User: The site on this target, a type II toxin-antitoxin mRNA interferase toxin of the RelE/StbE family, mixes hydrophobic side chains with acidic ones and an exposed strand backbone. How can a nanobody cover the greasy parts while satisfying the polar groups?

Target: MKTPRYDVEIGSNAQKQTDSLDAVIGASIERKILWLSENASSLIHRRLVGMPRNLEGLCKVRLGDYRILYWIYPEKKLIRIYRVQHRSEVYRDF

Starting nanobody: EVQLVESGGGLVQPGGSLRLSCAASGFYFLFYVMSWVRQAPGKGLEWVATISTGFGKTDYVDSVKGRFTISRDNAKKSLYLQMNSLRAEDTAVYYCAAGPWSDRSGRRGMTYRGQGTLVTVSS

Modelled complex:
Amino acid sequence: MKTPRYDVEIGSNAQKQTDSLDAVIGASIERKILWLSENASSLIHRRLVGMPRNLEGLCKVRLGDYRILYWIYPEKKLIRIYRVQHRSEVYRDF
Amino acid sequence: EVQLVESGGGLVQPGGSLRLSCAASGFYFLFYVMSWVRQAPGKGLEWVATISTGFGKTDYVDSVKGRFTISRDNAKKSLYLQMNSLRAEDTAVYYCAAGPWSDRSGRRGMTYRGQGTLVTVSS
């Protein structure tokens, strides 16, 4: 049986952040998010620690110097992309 | 360069079916709310259906609910509209459209639109 693919919701900040990146990097982010949606059921999702209550459960995945921050909702087969930022900037709003 | 290319239109009898396709290139397809809009002869644009980013939520104008199904294939960067139980009032040029990020903006906002494919429903 094939692993079910997750749906993806892109938050407005993540959209803006990806749009502000160089085109090659932006395309790589798109491919990584698609890969994440296709492999979500078989991955161990790495939760961030020390998050505020409104960001509880937030996970990260890396792509080079960039991090994609997301929530995963297995009951809905849904991944919600919160942010896409360079690793040096990913925690500045926490 | 952004392109949205529709295909699959044609002449069909009432009660028949057609499947429309839209091939997208030149933008991050996964990140866009996608819609079908149509223009009947002599009329303005009418929103038909929207599918949110990813594989997300769908919404339809009341006149097509239960008859039309919107879907997307993010790996192929393609949008589809399965149209069943077609009626004469469905005759229109159908356009593929990409809107800005927002669950609601796909109904009213279009960043990109294709050139359309003609669907004619006639006896």

Expert: Every structure and binding outcome here is computed, and none is measured. With each chain numbered sequentially, the binder's CDR1 residues Tyr28, Leu30 and Phe31 start against the target's helices, while Phe55 in CDR2 and Trp101 in CDR3 meet the strand. This design is the baseline until a variant outranks it.

User: Does changing tyrosine 32 to tryptophan gain or lose affinity?

Expert: It loses predicted affinity. Tyr32 in CDR1 only grazes target Gln15, and the tryptophan variant has no reliable pose. So light a contact does not explain the loss.

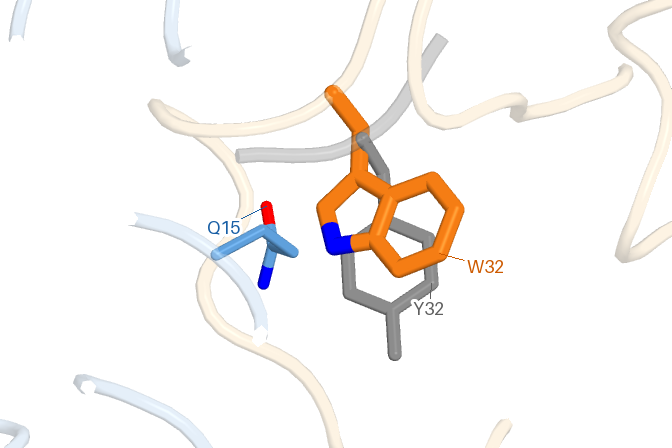
Tyrosine 32 to tryptophan beside target Gln15, with the old side chain gray, the new one orange and target residues blue. Throughout, dashed lines are the polar contacts of just the one model drawn; the description keeps to bonds found in a majority of the models.

User: What is the verdict on phenylalanine 29 to leucine with phenylalanine 55 to asparagine?

Expert: Unfavourable; predicted binding goes down. In the baseline, the backbone of CDR1's Phe29 hydrogen-bonds to target Glu30, and Phe55 rests against target Arg5 and Asp7. The variant cannot be placed confidently, and neither substitution can be blamed alone.

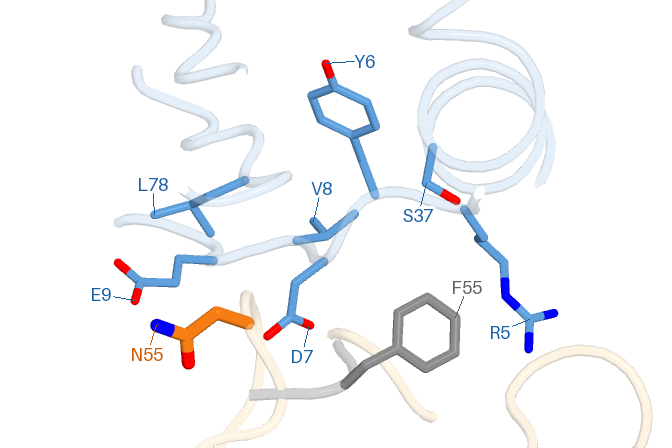
Phenylalanine 55 to asparagine, overlaid on the baseline pose, near target Arg5 and Asp7.

User: Is binding better with threonine 53 to isoleucine and phenylalanine 55 to glutamine?

Expert: No, it is predicted to be worse. Thr53 in CDR2 brushes target Val8, Glu9 and Ile10. Added bulk there or loss of the nearby ring may disturb the fit along the strand, but no dependable pose emerges.

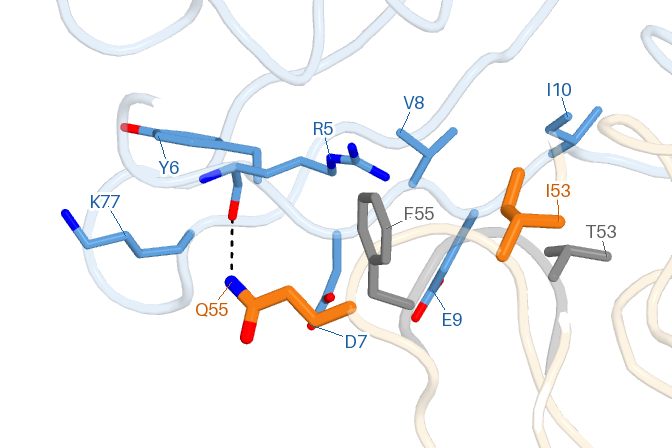
Threonine 53 to isoleucine and phenylalanine 55 to glutamine along target Arg5 to Ile10.

User: How do phenylalanine 31 to asparagine and tryptophan 101 to lysine affect complex formation?

Expert: It is predicted to be strongly disfavoured. Phe31 nestles among target residues including Ile10, Thr18 and Ile33, while Trp101 covers target Glu9 and Ile10 and hydrogen-bonds to the latter's backbone. The variant's placement is uncertain, but its polar side chains probably cover this hydrophobic patch poorly.

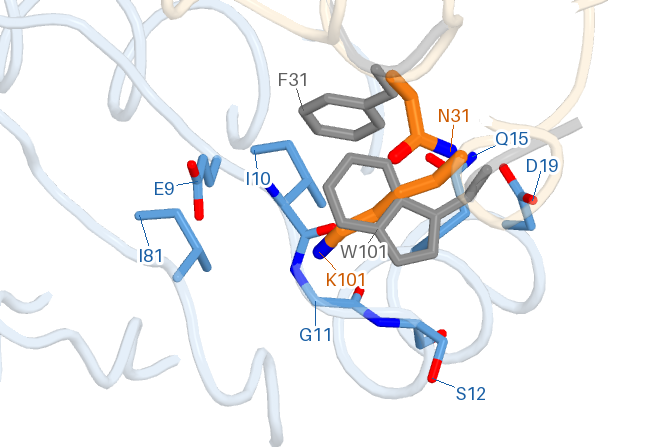
Phenylalanine 31 to asparagine and tryptophan 101 to lysine, overlaid on the baseline pose, near target Glu9, Ile10 and Gln15.

User: How would you rate leucine 30 to isoleucine?

Expert: Harmful, by prediction. Leu30 lies against target Glu30, Ile33 and Leu34, and its backbone bonds to that glutamate. Isoleucine yields no convincing pose. It is similarly hydrophobic but branches closer to the backbone, suggesting that shape matters here.

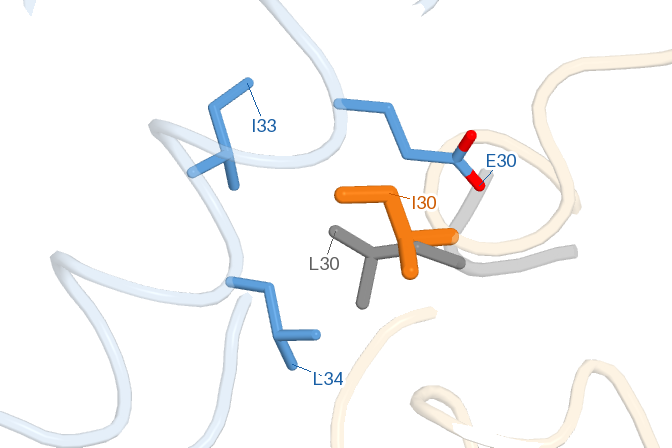
Leucine 30 to isoleucine beside target Glu30, Ile33 and Leu34.

User: Does glycine 56 to arginine improve complementarity?

Expert: Yes, predicted binding improves, and this becomes the baseline. Gly56 in CDR2 offers only a backbone hydrogen bond to target Asp7, whereas arginine lays a long side chain against target Asp7 and Lys77. Binder Ser52 and the Gly54 backbone now bond to Asp7, and binder Arg104 forms a salt bridge with target Glu9, although Phe31 leaves target Gln15. Better pairing of the acidic strand plausibly accounts for the gain.

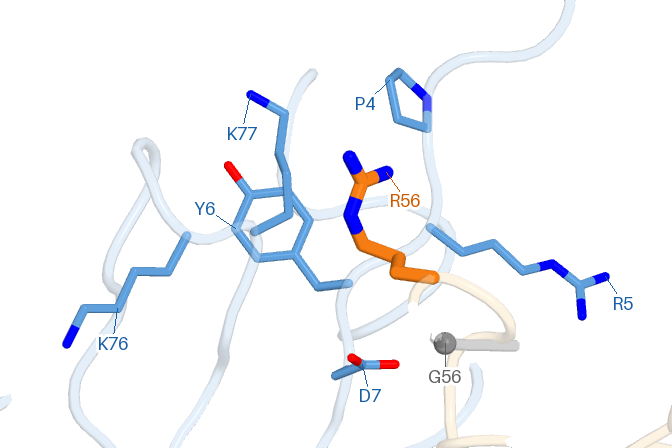
Glycine 56 to arginine, with the old binder overlaid on the new pose, near target Asp7 and Lys77.

User: Does phenylalanine 29 to valine gain or lose affinity?

Expert: It loses affinity in the model. Valine keeps the backbone bond to target Glu30, but the distant bridge from Arg104 to target Glu9 disappears. The ring may support the loop's shape, since the local contact does not explain the drop.

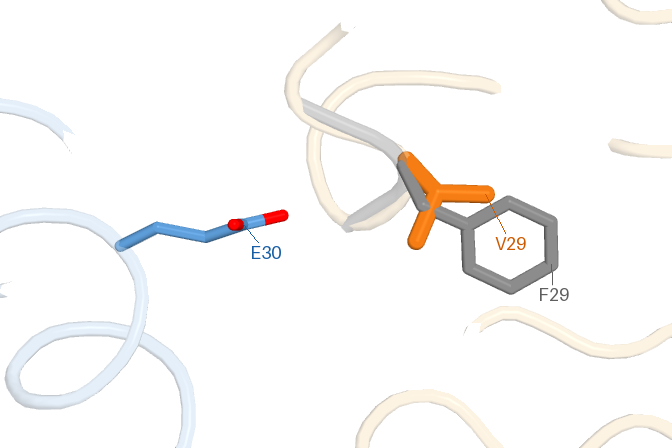
Phenylalanine 29 to valine beside target Glu30.

User: What verdict goes to threonine 53 to tyrosine with phenylalanine 55 to aspartate?

Expert: Very unfavourable; computed binding falls sharply. In this baseline Thr53 hydrogen-bonds to the backbone of target Val8, and Phe55 leans on target Arg5. Tyrosine may crowd the strand and aspartate may repel target Asp7, though there is no trustworthy pose to confirm either idea.

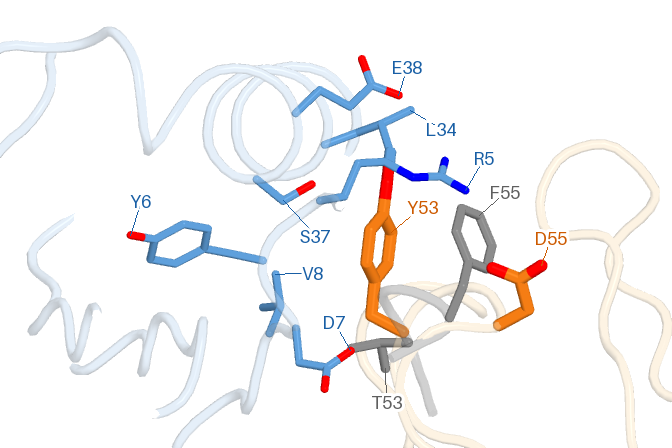
Threonine 53 to tyrosine and phenylalanine 55 to aspartate near target Arg5, Asp7 and Val8.

User: Does the nanobody bind better with phenylalanine 31 to methionine and serine 52 to arginine?

Expert: No, it is predicted to bind far worse. The pair removes both the ring against target Ile10, Thr18 and Ile33 and the small CDR2 serine bonded to target Asp7. Either loss could matter, and the new contacts are unresolved.

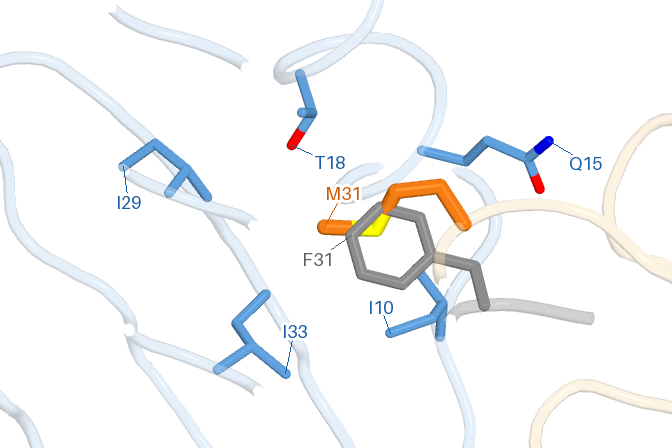
Phenylalanine 31 to methionine among target Ile10, Thr18 and Ile33.

User: What does threonine 53 to valine do to complex formation?

Expert: It is predicted to be disfavoured. Valine still touches target Val8, but the hydrogen bond to that residue's backbone is gone. Phe31 regains target Gln15, while Arg104 loses target Glu9. Because valine nearly matches threonine in shape, the missing hydroxyl is the likely cause.

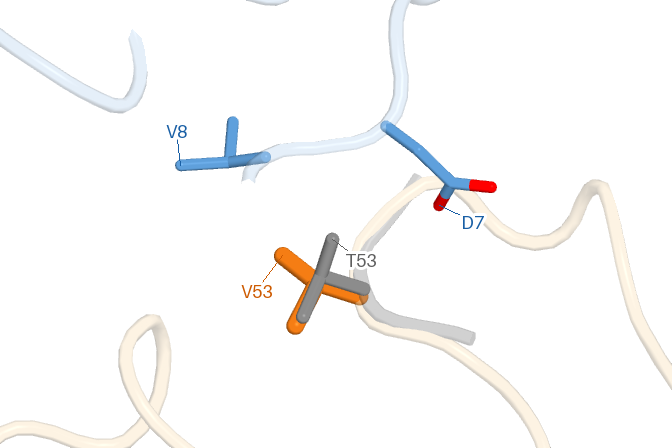
Threonine 53 to valine beside target Asp7 and Val8.

User: Rate leucine 30 to valine with serine 52 to tyrosine.

Expert: Very harmful, according to the prediction. Valine has less reach than leucine toward target Ile33 and Leu34, and tyrosine puts a large ring where serine bonds to target Asp7. Both are plausible liabilities in a variant with no settled pose.

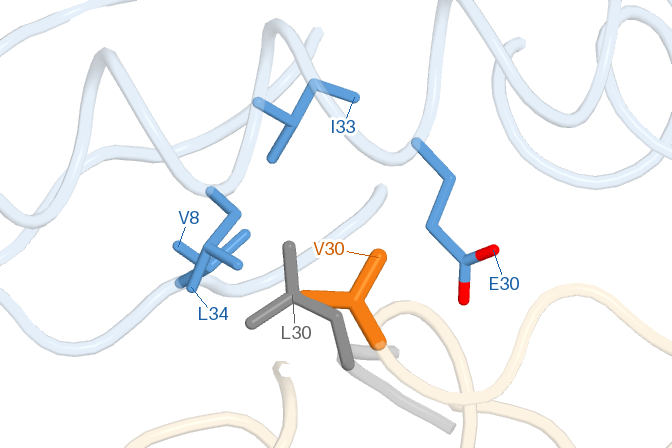
Leucine 30 to valine near target Val8, Glu30, Ile33 and Leu34.

User: Do tyrosine 28 to arginine and tryptophan 101 to tyrosine improve complementarity?

Expert: No, modelled binding worsens. Arg28 keeps the contacts with target Thr18, Gly26 and Glu30, adding a salt bridge to target Asp19 and a bond to the Gly26 backbone. Tyr101, however, merely skims target Gln15, giving up tryptophan's packing and hydrogen bond on the strand. The salt bridges from binder Lys77 to target Glu30 and binder Arg104 to target Glu9 also go. The losses apparently outweigh the gains.

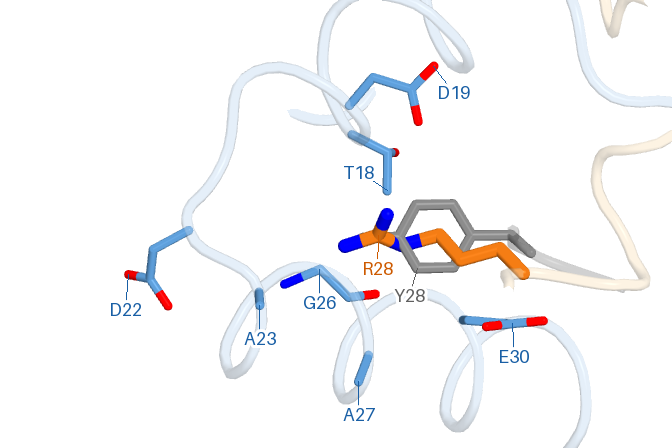
Tyrosine 28 to arginine near target Thr18, Asp19, Gly26 and Glu30.

User: Is affinity gained or lost with phenylalanine 31 to valine and arginine 56 to tyrosine?

Expert: Much predicted affinity is lost. Valine is probably too short to span target Ile10, Thr18 and Ile33 as the ring does, and tyrosine lacks arginine's charge beside target Asp7. The variant docks without confidence, and the two effects cannot be separated.

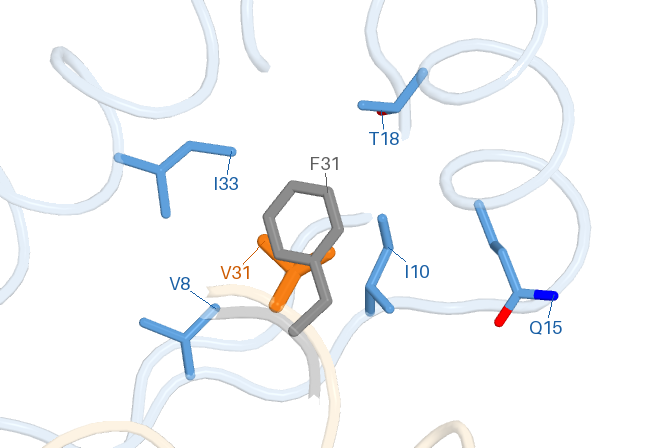
Phenylalanine 31 to valine among target Ile10, Thr18 and Ile33.

User: What is your verdict on leucine 30 to methionine with arginine 56 to asparagine?

Expert: Strongly unfavourable; predicted binding drops a long way. Met30 retains leucine's contacts, while Asn56 trades packing against target Asp7 and Lys77 for a bond to the backbone of target Arg5. In CDR3, Trp101 loses its hydrogen bond to target Ile10 and Arg104 its bridge to target Glu9, so the disturbance seems to spread.

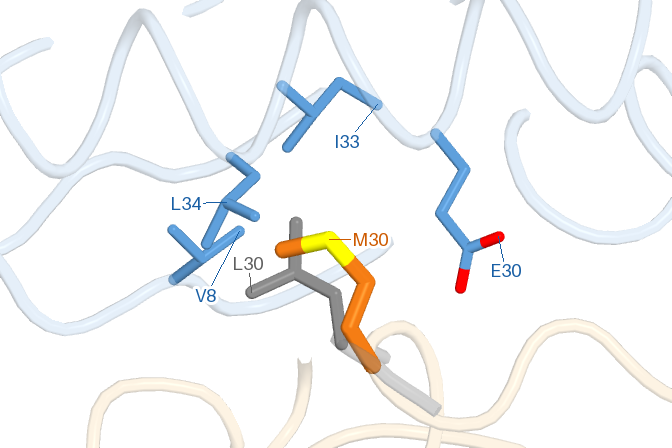
Leucine 30 to methionine beside target Glu30, Ile33 and Leu34.

User: Is binding better with arginine 56 to asparagine and serine 102 to aspartate?

Expert: Yes, it is predicted to be better, and both substitutions enter the baseline. Here Asn56 bonds to the backbone of target Arg5 while staying against target Asp7 and Lys77, though Arg104 again loses its bridge. Position 102 in CDR3 makes no lasting target contact as either residue, so contacts do not explain its role. The same asparagine thus fares very differently with a different partner substitution.

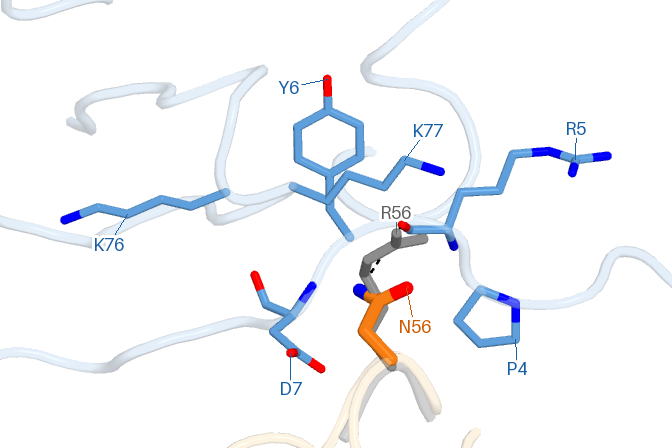
Arginine 56 to asparagine near target Arg5, Asp7 and Lys77.

User: How do phenylalanine 55 to serine and asparagine 56 to arginine affect complex formation?

Expert: It is predicted to be favoured, making this the baseline, with Asp102 retained. Phe55 by now only brushes target Asp7, as does serine. Arg56 keeps the bond to the backbone of target Arg5 and spreads across target Arg5, Tyr6, Asp7 and Lys77. That broader contact may help, although the gain belongs to the pair.

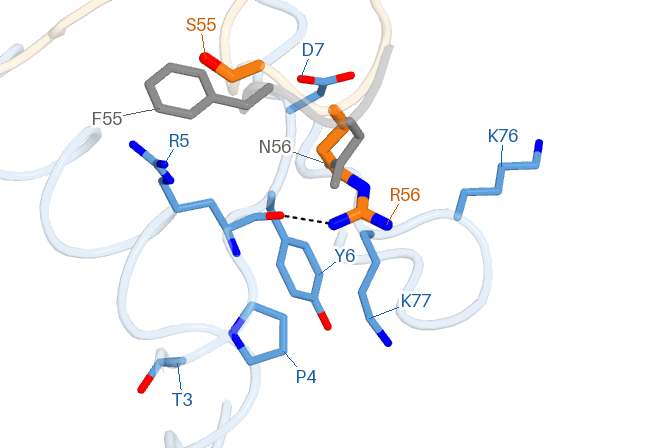
Phenylalanine 55 to serine and asparagine 56 to arginine near target Arg5, Tyr6, Asp7 and Lys77.

User: How does phenylalanine 29 to histidine rate?

Expert: It is expected to be very harmful. The backbone bond to target Glu30 vanishes and the binder shifts. Leu30 loses its hold on target Val8 and Glu30, while binder Phe27 moves onto target Ala23 and Ala27, and Tyr28 onto target Ile10. As with valine, this suggests that phenylalanine helps shape CDR1.

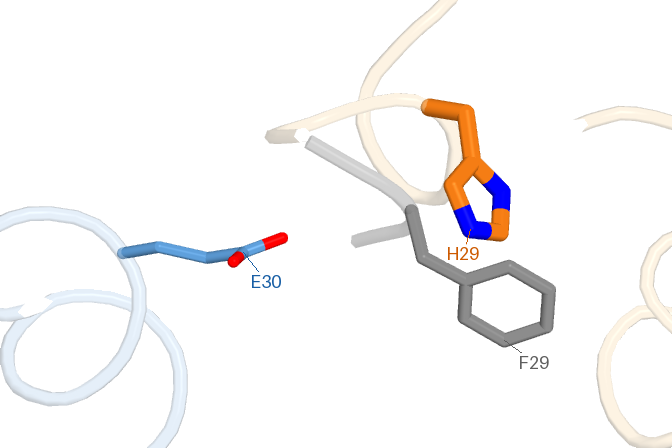
Phenylalanine 29 to histidine with target Glu30.

User: Does arginine 56 to serine improve complementarity?

Expert: No, predicted binding worsens. Serine hydrogen-bonds to target Asp7 but gives up arginine's broad packing and its bond to the backbone of target Arg5, probably for lack of reach.

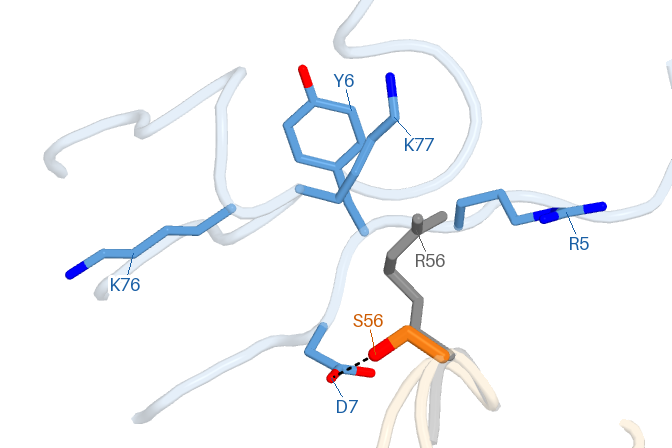
Arginine 56 to serine near target Arg5, Tyr6, Asp7 and Lys77.

User: Which design ranks best overall?

Expert: The one carrying phenylalanine 55 to serine, glycine 56 to arginine and serine 102 to aspartate. Its predicted binding is far better than the start's, and its interface is modelled with confidence.

Final nanobody: EVQLVESGGGLVQPGGSLRLSCAASGFYFLFYVMSWVRQAPGKGLEWVATISTGSRKTDYVDSVKGRFTISRDNAKKSLYLQMNSLRAEDTAVYYCAAGPWDDRSGRRGMTYRGQGTLVTVSS

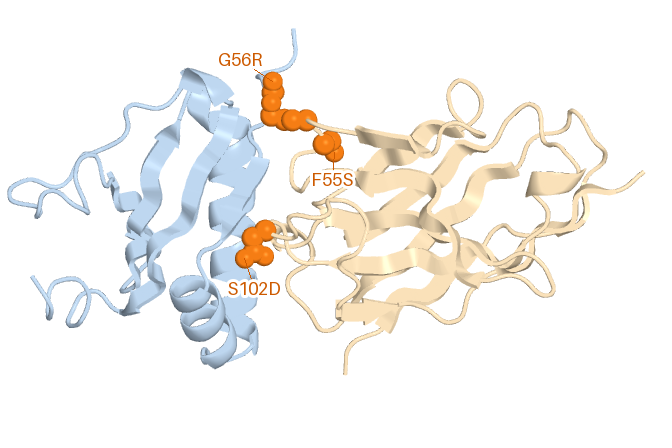
The whole final complex, with the target pale blue, the binder pale orange and side chains that differ from the start as orange spheres.

User: What does this target want from a binder?

Expert: On the helices, the predictions favour a well-shaped hydrophobic CDR1: Tyr28 against target Thr18 and Gly26, Leu30 against target Ile33 and Leu34, and Phe31 among target Ile10, Thr18 and Ile33. Phe29 appears to support this loop, whose backbone joins the binder's framework Lys77 in satisfying target Glu30.

Along the strand, they favour small hydrogen-bonding residues, with Ser52 and Gly54 meeting target Asp7 and Thr53 meeting the backbone of target Val8. These are flanked by the long Arg56 near target Arg5 and by Trp101 over target Glu9 and Ile10. Position 55 can be small, at least alongside Arg56 and Asp102.

The predictions argue against replacing Phe29, branching near the backbone at 30, removing the hydroxyl at 53 or shortening 56 to serine. Less directly, the paired substitutions warn against bulk at 52 or 53 and against giving up Phe31 or Trp101.